Substitutions in a minibinder against integration host factor subunit beta

The target was bacterial integration host factor subunit beta: MTVTKSNLVNRMAESTGWTKVDCEILLNGFLANIIESLQRGNRVELRGFGSFYVKERQPRLVKNPKTKKVLSVDHRFVPIFKPAKNFKLTVNRQLLKKSGLLKNES

The starting binder was: SEREELIAAMMEAMEPGLEELAEDMAKEYAKRVGGMSPEEIAELAEKLAKAFREIMKAFAEAYVSALMNGNGDDDDDGDFDFSEFFRRMQG

Predicted starting complex, target first:
């Protein structure tokens, strides 16, 4: 299921009891602060959540099969979220539980 | 579902940090505006935590979807490209 801005704002309003307008302002401010820090090349860490940073994706070398010309999709700077260590441990624990549950319950 | 279980686990891990952030922001707001009772500050912190929880849940949903659809980065860090997420939030 794809989350849109409208869906997220609605969920925020339902959860808080605030208006959709106020929730949208809060969401925009949250995202804008992250984006502005990343535009300056900074890393944004939120203790307990994770970190946001810009990662340089390697250029993709794509051969045109007709011309044999190598095309480089040059440097992409993508905004990355790296989950906190606790998220990774939690996800790994859940995956191990699923694997064990499937084997044990059959 | 597997996606819902993973998302819930991620949200559980985030919960103490979300609550701390929300409380800090509620106190900072109270300093700026003045005249807020402790009960009003606590209510603001609770609502901020709920708002942040929804925002981070949306990130978790996008992360788990990418991870489970094979579009996720299976490199060392489990990085998540949130360009698409930000693009959706522009609407």
């Amino acid at each position: 299921m794809t989350v849109t801005k409208s869906n997220l704002v609605n969920r925020m309003a339902e959860s808080t009891g605030w208006t959709k307008v106020d929730c949208e302002i809060l969401l925009n401010g949250f995202l804008a602060n992250i984006i502005e820090s990343l535009q300056r090349g900074n890393r944004v860490e939120l203790r307990g959540f994770g970190s946001f940073y810009v990662k340089e994706r390697q250029p993709r070398l794509v051969k045109n099969p007709k011309t044999k010309k190598v095309l480089s999709v040059d440097h992409r700077f993508v905004p990355i979220f790296k989950p906190a260590k606790n998220f990774k441990l939690t996800v790994n624990r859940q995956l191990l539980k699923k694997s064990g549950l499937l084997k044990n319950e059959s | 579902s597997e996606r819902e279980e993973l998302i819930a686990a991620m949200m559980e891990a985030m919960e103490p940090g979300l609550e701390e952030l929300a409380e800090d922001m509620a106190k900072e707001y109270a300093k700026r505006v003045g005249g807020m009772s402790p009960e009003e500050i606590a209510e603001l912190a609770e609502k901020l935590a709920k708002a942040f929880r929804e925002i981070m849940k949306a990130f978790a949903e996008a992360y788990v979807s990418a991870l489970m659809n094979g579009n996720g980065d299976d490199d060392d860090d489990g990085d998540f490209d949130f360009s698409e997420f930000f693009r959706r939030m522009q609407g």

All structures and outcomes here come from computed predictions, and no affinity was measured.

The first variant carried p.Glu5Gln and p.Asp81Asn, and it ranked about the same as the starting design. In the binder's first helix, Gln5 gave up the hydrogen bond from Glu5 to target Gln94. In the loop, Asn81 still touched target Val78 but left Ile80. Neither acid seemed essential, and the starting sequence remained the working design.

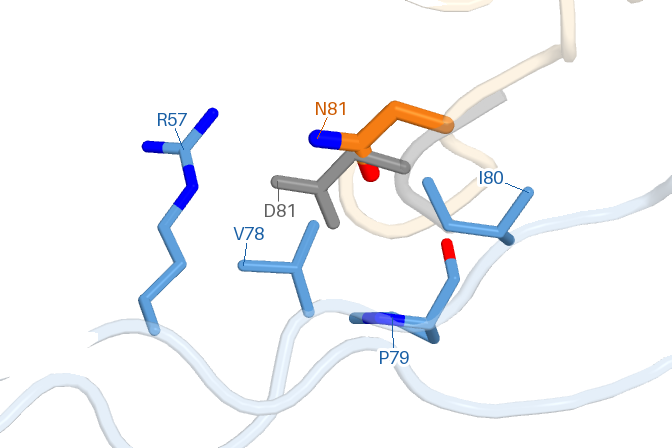
The p.Asp81Asn site, with the old side chain in gray, the new one in orange, and target Arg57, Val78, Pro79 and Ile80 in blue. Here and below, any dashes link polar atoms that lie close in one sampled model; some don't hold up in repeat predictions, and the text doesn't count them.

With p.Asp81Phe and p.Ser83Asp, predicted binding was essentially unchanged. Binder Phe81 found no steady partner where aspartate had met target Val78 and Ile80, so its ring added no lasting hydrophobic contact. Asp83, in the third helix, lay against target Pro79 as serine had. Neither was kept.

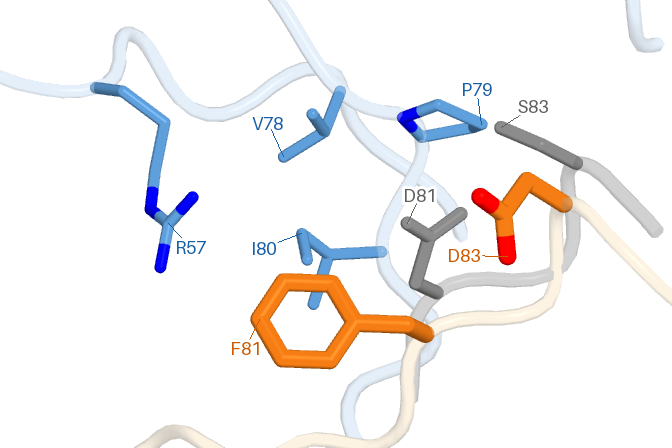
The p.Asp81Phe and p.Ser83Asp sites with target Arg57, Val78, Pro79 and Ile80.

Pairing p.Ala13Gln with p.Phe82Met left the ranking about level. Gln13, in the binder's first helix, retained alanine's contact with target Phe87 and added a hydrogen bond to Thr90. Loop residue Met82 lost touch with target Phe52 but preserved the backbone hydrogen bond to Pro79. The working design stood.

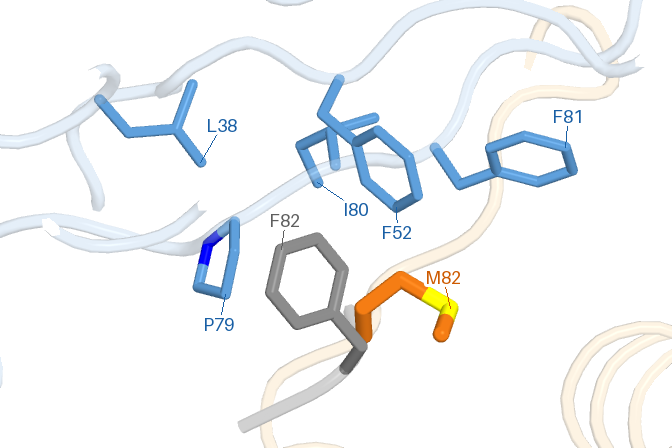
The p.Phe82Met site with target Leu38, Phe52, Pro79, Ile80 and Phe81.

The combination of p.Lys50Leu and p.Phe82Met was predicted to bind about as well as the working design. In the binder's second helix, Leu50 reached target Thr16 as well as lysine's partner Ser15. Met82 this time reproduced all of phenylalanine's contacts, suggesting that a flexible hydrophobic chain could replace the ring. Neither was adopted.

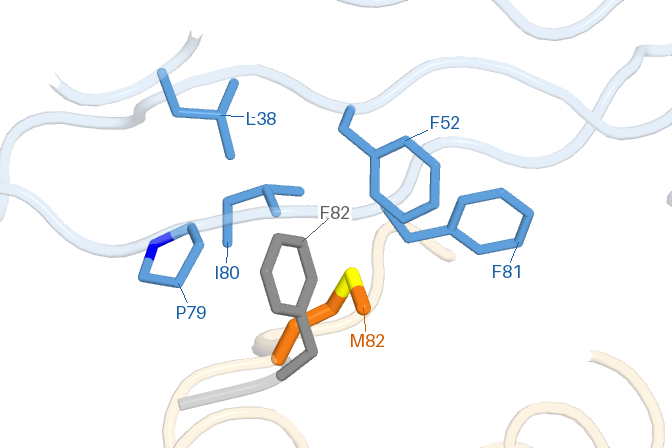
The p.Phe82Met site beside target Phe52, Pro79, Ile80 and Phe81.

Predicted affinity hardly moved with p.Glu20Asp and p.Gln90Ile, and both were dropped. The shorter acid in the binder's first helix maintained the salt bridge to target Arg47. Near the binder's C-terminus, Ile90 settled against target Ile35, whereas glutamine had only grazed Lys5. That hydrophobic pairing brought no evident gain.

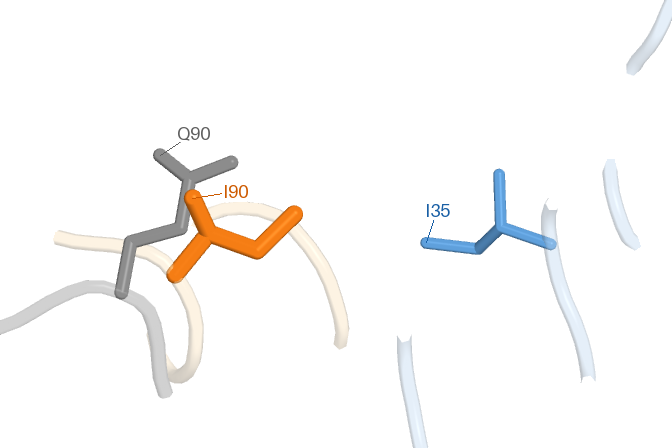
The p.Gln90Ile site with target Ile35.

The variant with p.Glu2Met and p.Ala13Pro ranked better. Binder Glu2 had rested against target Lys98, while Met2 lay along Gln94 and Leu95, a plausible setting for a nonpolar chain. Pro13 met target Gly48 instead of Phe87, and binder Ala9 and Met10 gained contacts with target Phe87 and Phe81, respectively. Proline restricts the backbone and may have reseated the first helix, although neither substitution was tested alone. Both entered the working design.

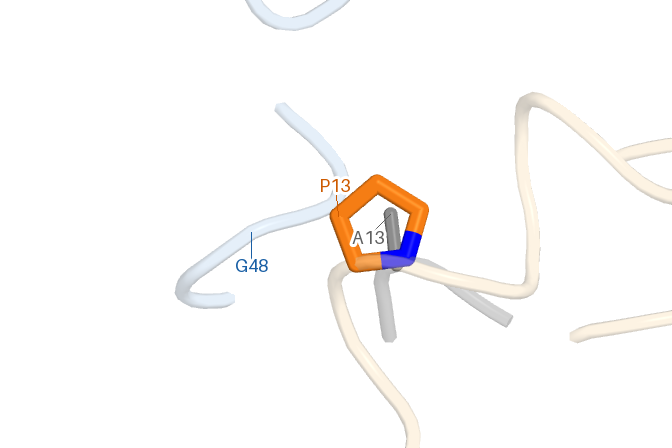
The p.Ala13Pro site with target Gly48, showing the old binder laid onto the new pose.

Predicted binding was weaker with p.Lys57Glu and p.Met89Ser, which were discarded. In the binder's second helix, Glu57 turned a like-charge approach to target Arg11 into a salt bridge. In the third, Ser89 only brushed target Lys5, whereas methionine had contacted Thr4, Lys5 and Leu31 and formed a backbone hydrogen bond to Lys5. Losing that anchor may have outweighed the new charge pair.

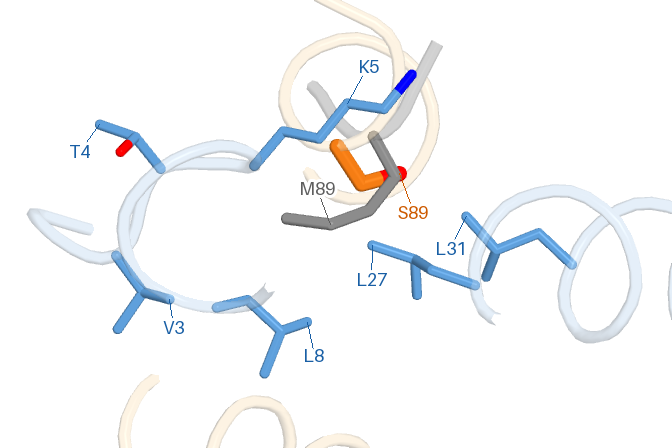
The p.Met89Ser site with target Val3, Thr4, Lys5, Leu8, Leu27 and Leu31.

Together, p.Lys57Asp and p.Ala60Met ranked worse and were not kept. Binder Asp57 removed the like charge near target Arg11 but scarcely reached it. Ala60, in the same helix, had fitted against target Phe49, while the larger Met60 met Thr90. The pose shifted and the first helix lost hydrophobic contacts, perhaps because position 60 had little spare room.

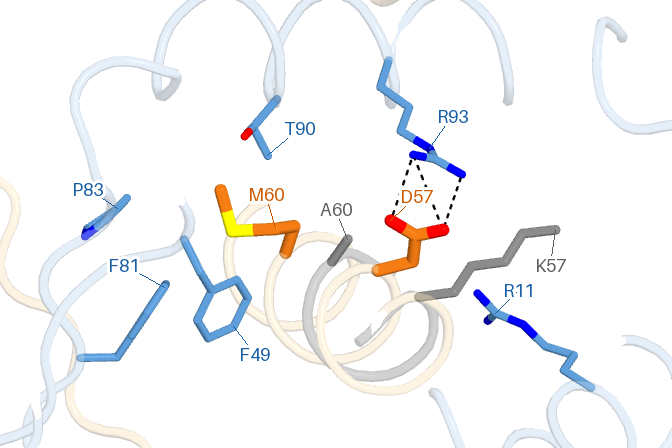
The p.Ala60Met and p.Lys57Asp sites with target Arg11, Phe49, Phe81, Pro83, Thr90 and Arg93.

Introducing p.Arg3Glu and p.Pro13Lys made little difference to predicted affinity. Binder Arg3 had only skimmed target Met1, and Glu3 had no stable partner. Lys13 lightly touched target Gly48 and Asn86, replacing proline's firmer contact with Gly48. Proline therefore seemed dispensable, though the working design retained it.

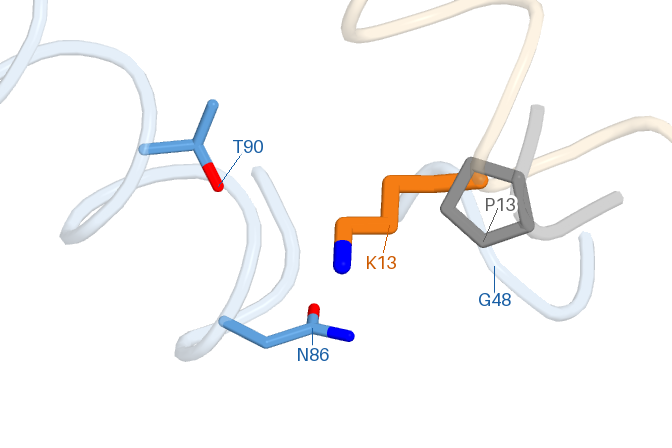
The p.Pro13Lys site with target Gly48, Asn86 and Thr90.

A variant bearing p.Glu54Lys and p.Phe82Tyr ranked far worse and was set aside. It could not be placed reliably on the target, so its contacts were unknown. Glu54, in the binder's second helix, had touched target Met12 and formed a salt bridge with Arg11, which lysine would be expected to repel. Tyr82 added a hydroxyl to a ring that had sat against target Phe52 and Phe81. Either could have been responsible.

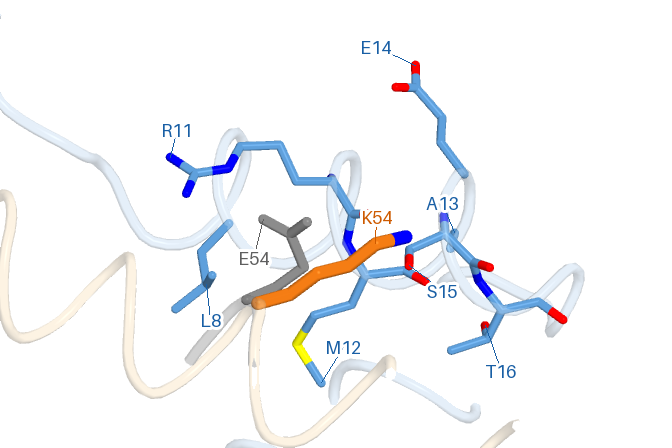
The p.Glu54Lys site near target Leu8, Arg11, Met12, Ser15 and Thr16, with the variant laid onto the earlier design's pose.

The loop substitutions p.Phe80Glu and p.Phe82Met gave similar predicted binding and were not retained. Binder Glu80 preserved the backbone hydrogen bond to target Phe81, and Met82 preserved the one to Pro79 while losing contact with Phe52. Such bonds need no particular side chain, which may explain the tolerance.

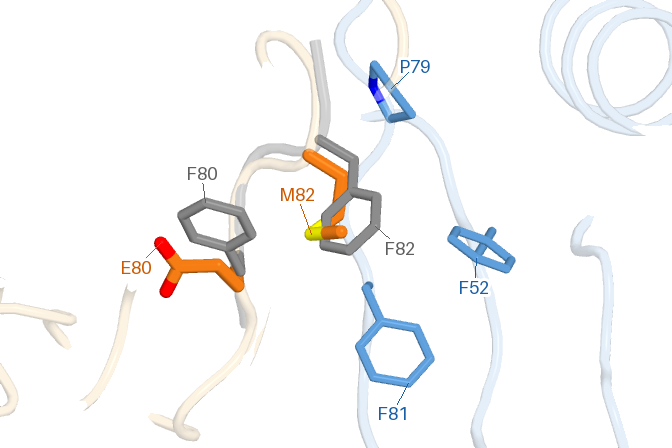
The p.Phe82Met and p.Phe80Glu sites with target Phe52, Pro79 and Phe81.

Predicted affinity was higher with p.Phe59Ile and p.Ser83Glu, and both joined the working design. In the binder's second helix, Ile59 stayed against target Phe49 and Phe52, left Leu31 and Ile34, and gained Phe81. A compact branched chain may have fitted this aromatic cluster more comfortably. Glu83 formed a salt bridge with target Arg76 and rested on Pro79, which serine had only grazed.

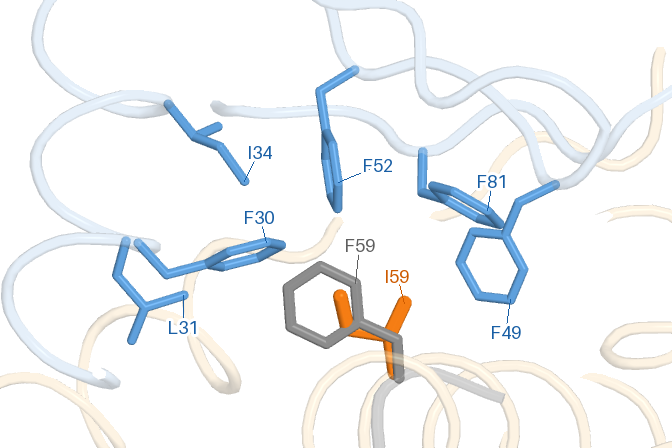
The p.Phe59Ile site with target Phe30, Leu31, Ile34, Phe49, Phe52 and Phe81.

Reverting two positions through p.Pro13Ala and p.Ile59Phe gave weaker predicted binding, so neither reversion was kept. Binder Ala13, like proline, made only marginal contact with target Gly48. Phe59 lost isoleucine's contact with target Phe81, as did binder Met10. Since position 13 had tolerated other residues, position 59 was the likelier cause, though it was not isolated.

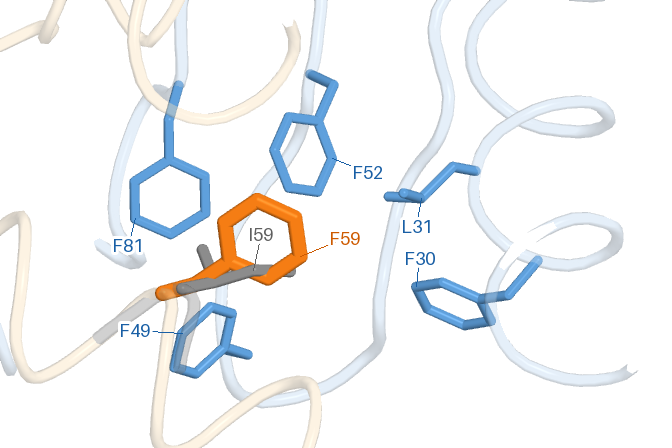
The p.Ile59Phe site with target Phe30, Leu31, Phe49, Phe52 and Phe81.

The variant with p.Ala51Glu and p.Glu83Tyr was predicted to bind far worse and was discarded. No trustworthy binding arrangement emerged. Ala51, in the binder's second helix, had been lightly touching target Met12, Thr16, Trp18 and Leu26, so glutamate may have forced bulk and charge into a tight, largely nonpolar space. Tyr83 could not maintain the salt bridge to target Arg76, but earlier designs had docked without it.

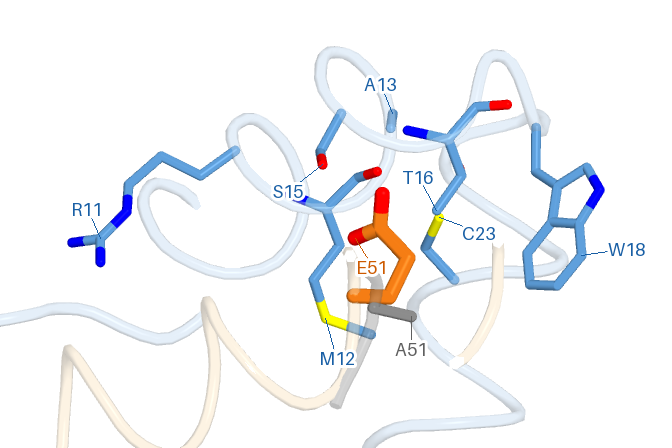
The p.Ala51Glu site near target Met12, Thr16, Trp18 and Cys23, with the variant laid onto the earlier design's pose.

With p.Ala9Ser and p.Lys57Leu, predicted affinity was lower, and the working design stood. Ser9, in the binder's first helix, touched target Thr90 as alanine had, while Leu57 removed the like charge and made little contact with target Arg11. These contacts did not explain the decline. Every replacement of Lys57 had accompanied a worse ranking, though always alongside another substitution.

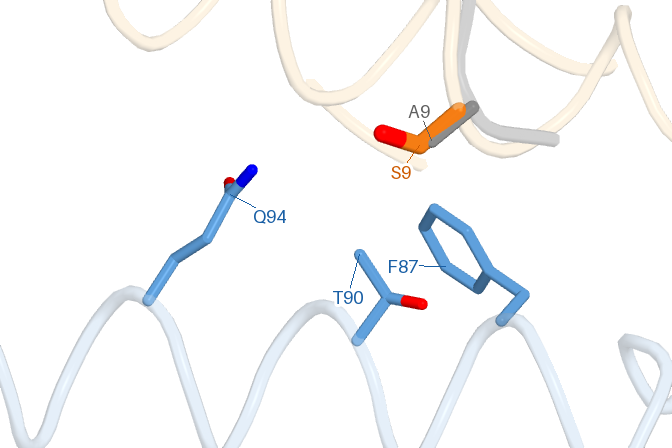
The p.Ala9Ser site with target Phe87, Thr90 and Gln94.

Combining p.Glu83Ala with p.Gln90Leu produced a comparable ranking, and neither was adopted. Binder Ala83 kept contact with target Pro79 but lost the Arg76 salt bridge. Leu90 exchanged glutamine's contact with target Ile35 for Asn28 and Leu31. Either the bridge mattered little or the new contacts compensated.

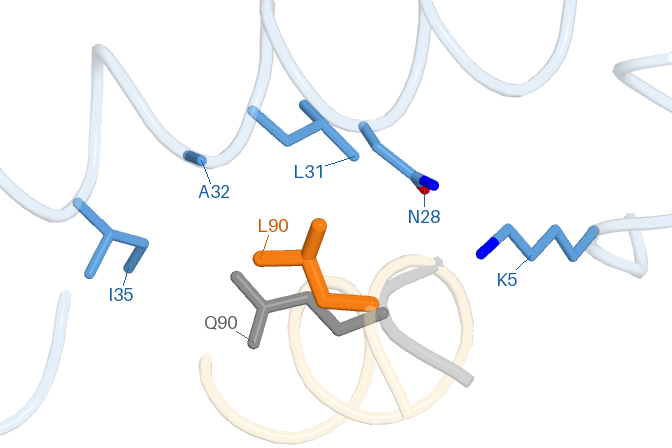
The p.Gln90Leu site with target Lys5, Asn28, Leu31, Ala32 and Ile35.

The best design overall carried p.Glu2Met, p.Ala13Pro, p.Phe59Ile and p.Ser83Glu. It ranked better than the start, and its interface was predicted with confidence.

Its sequence was: SMREELIAAMMEPMEPGLEELAEDMAKEYAKRVGGMSPEEIAELAEKLAKAFREIMKAIAEAYVSALMNGNGDDDDDGDFDFEEFFRRMQG

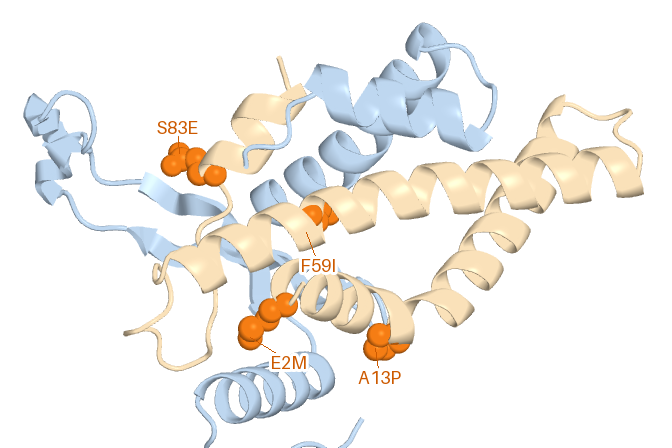
The whole final complex, with the target pale blue, the binder pale orange, and side chains that differ from the start as orange spheres.

The predictions favored a hydrophobic core, with binder Met10, Met56, Ile59 and Tyr63 covering the target surface formed by Phe49, Phe52, Phe81 and Phe87, and isoleucine apparently preferable to phenylalanine at 59. Binder Met2 lay against target Leu95, while Phe86 and Met89 covered the area around target Leu31. Among polar contacts, the favored designs retained binder Glu54 opposite target Arg11 and the backbone bonds from loop positions 80 and 82 to the target strand. Position 82 accepted phenylalanine or methionine, and an acid at 83 appeared optional.

The predictions argued against enlarging binder Ala51 or Ala60, reversing the charge at 54, shrinking Met89, or introducing tyrosine at 82 or 83. They also gave no support to replacing Lys57, despite its proximity to target Arg11. Because substitutions came in pairs, each of these preferences remained an inference.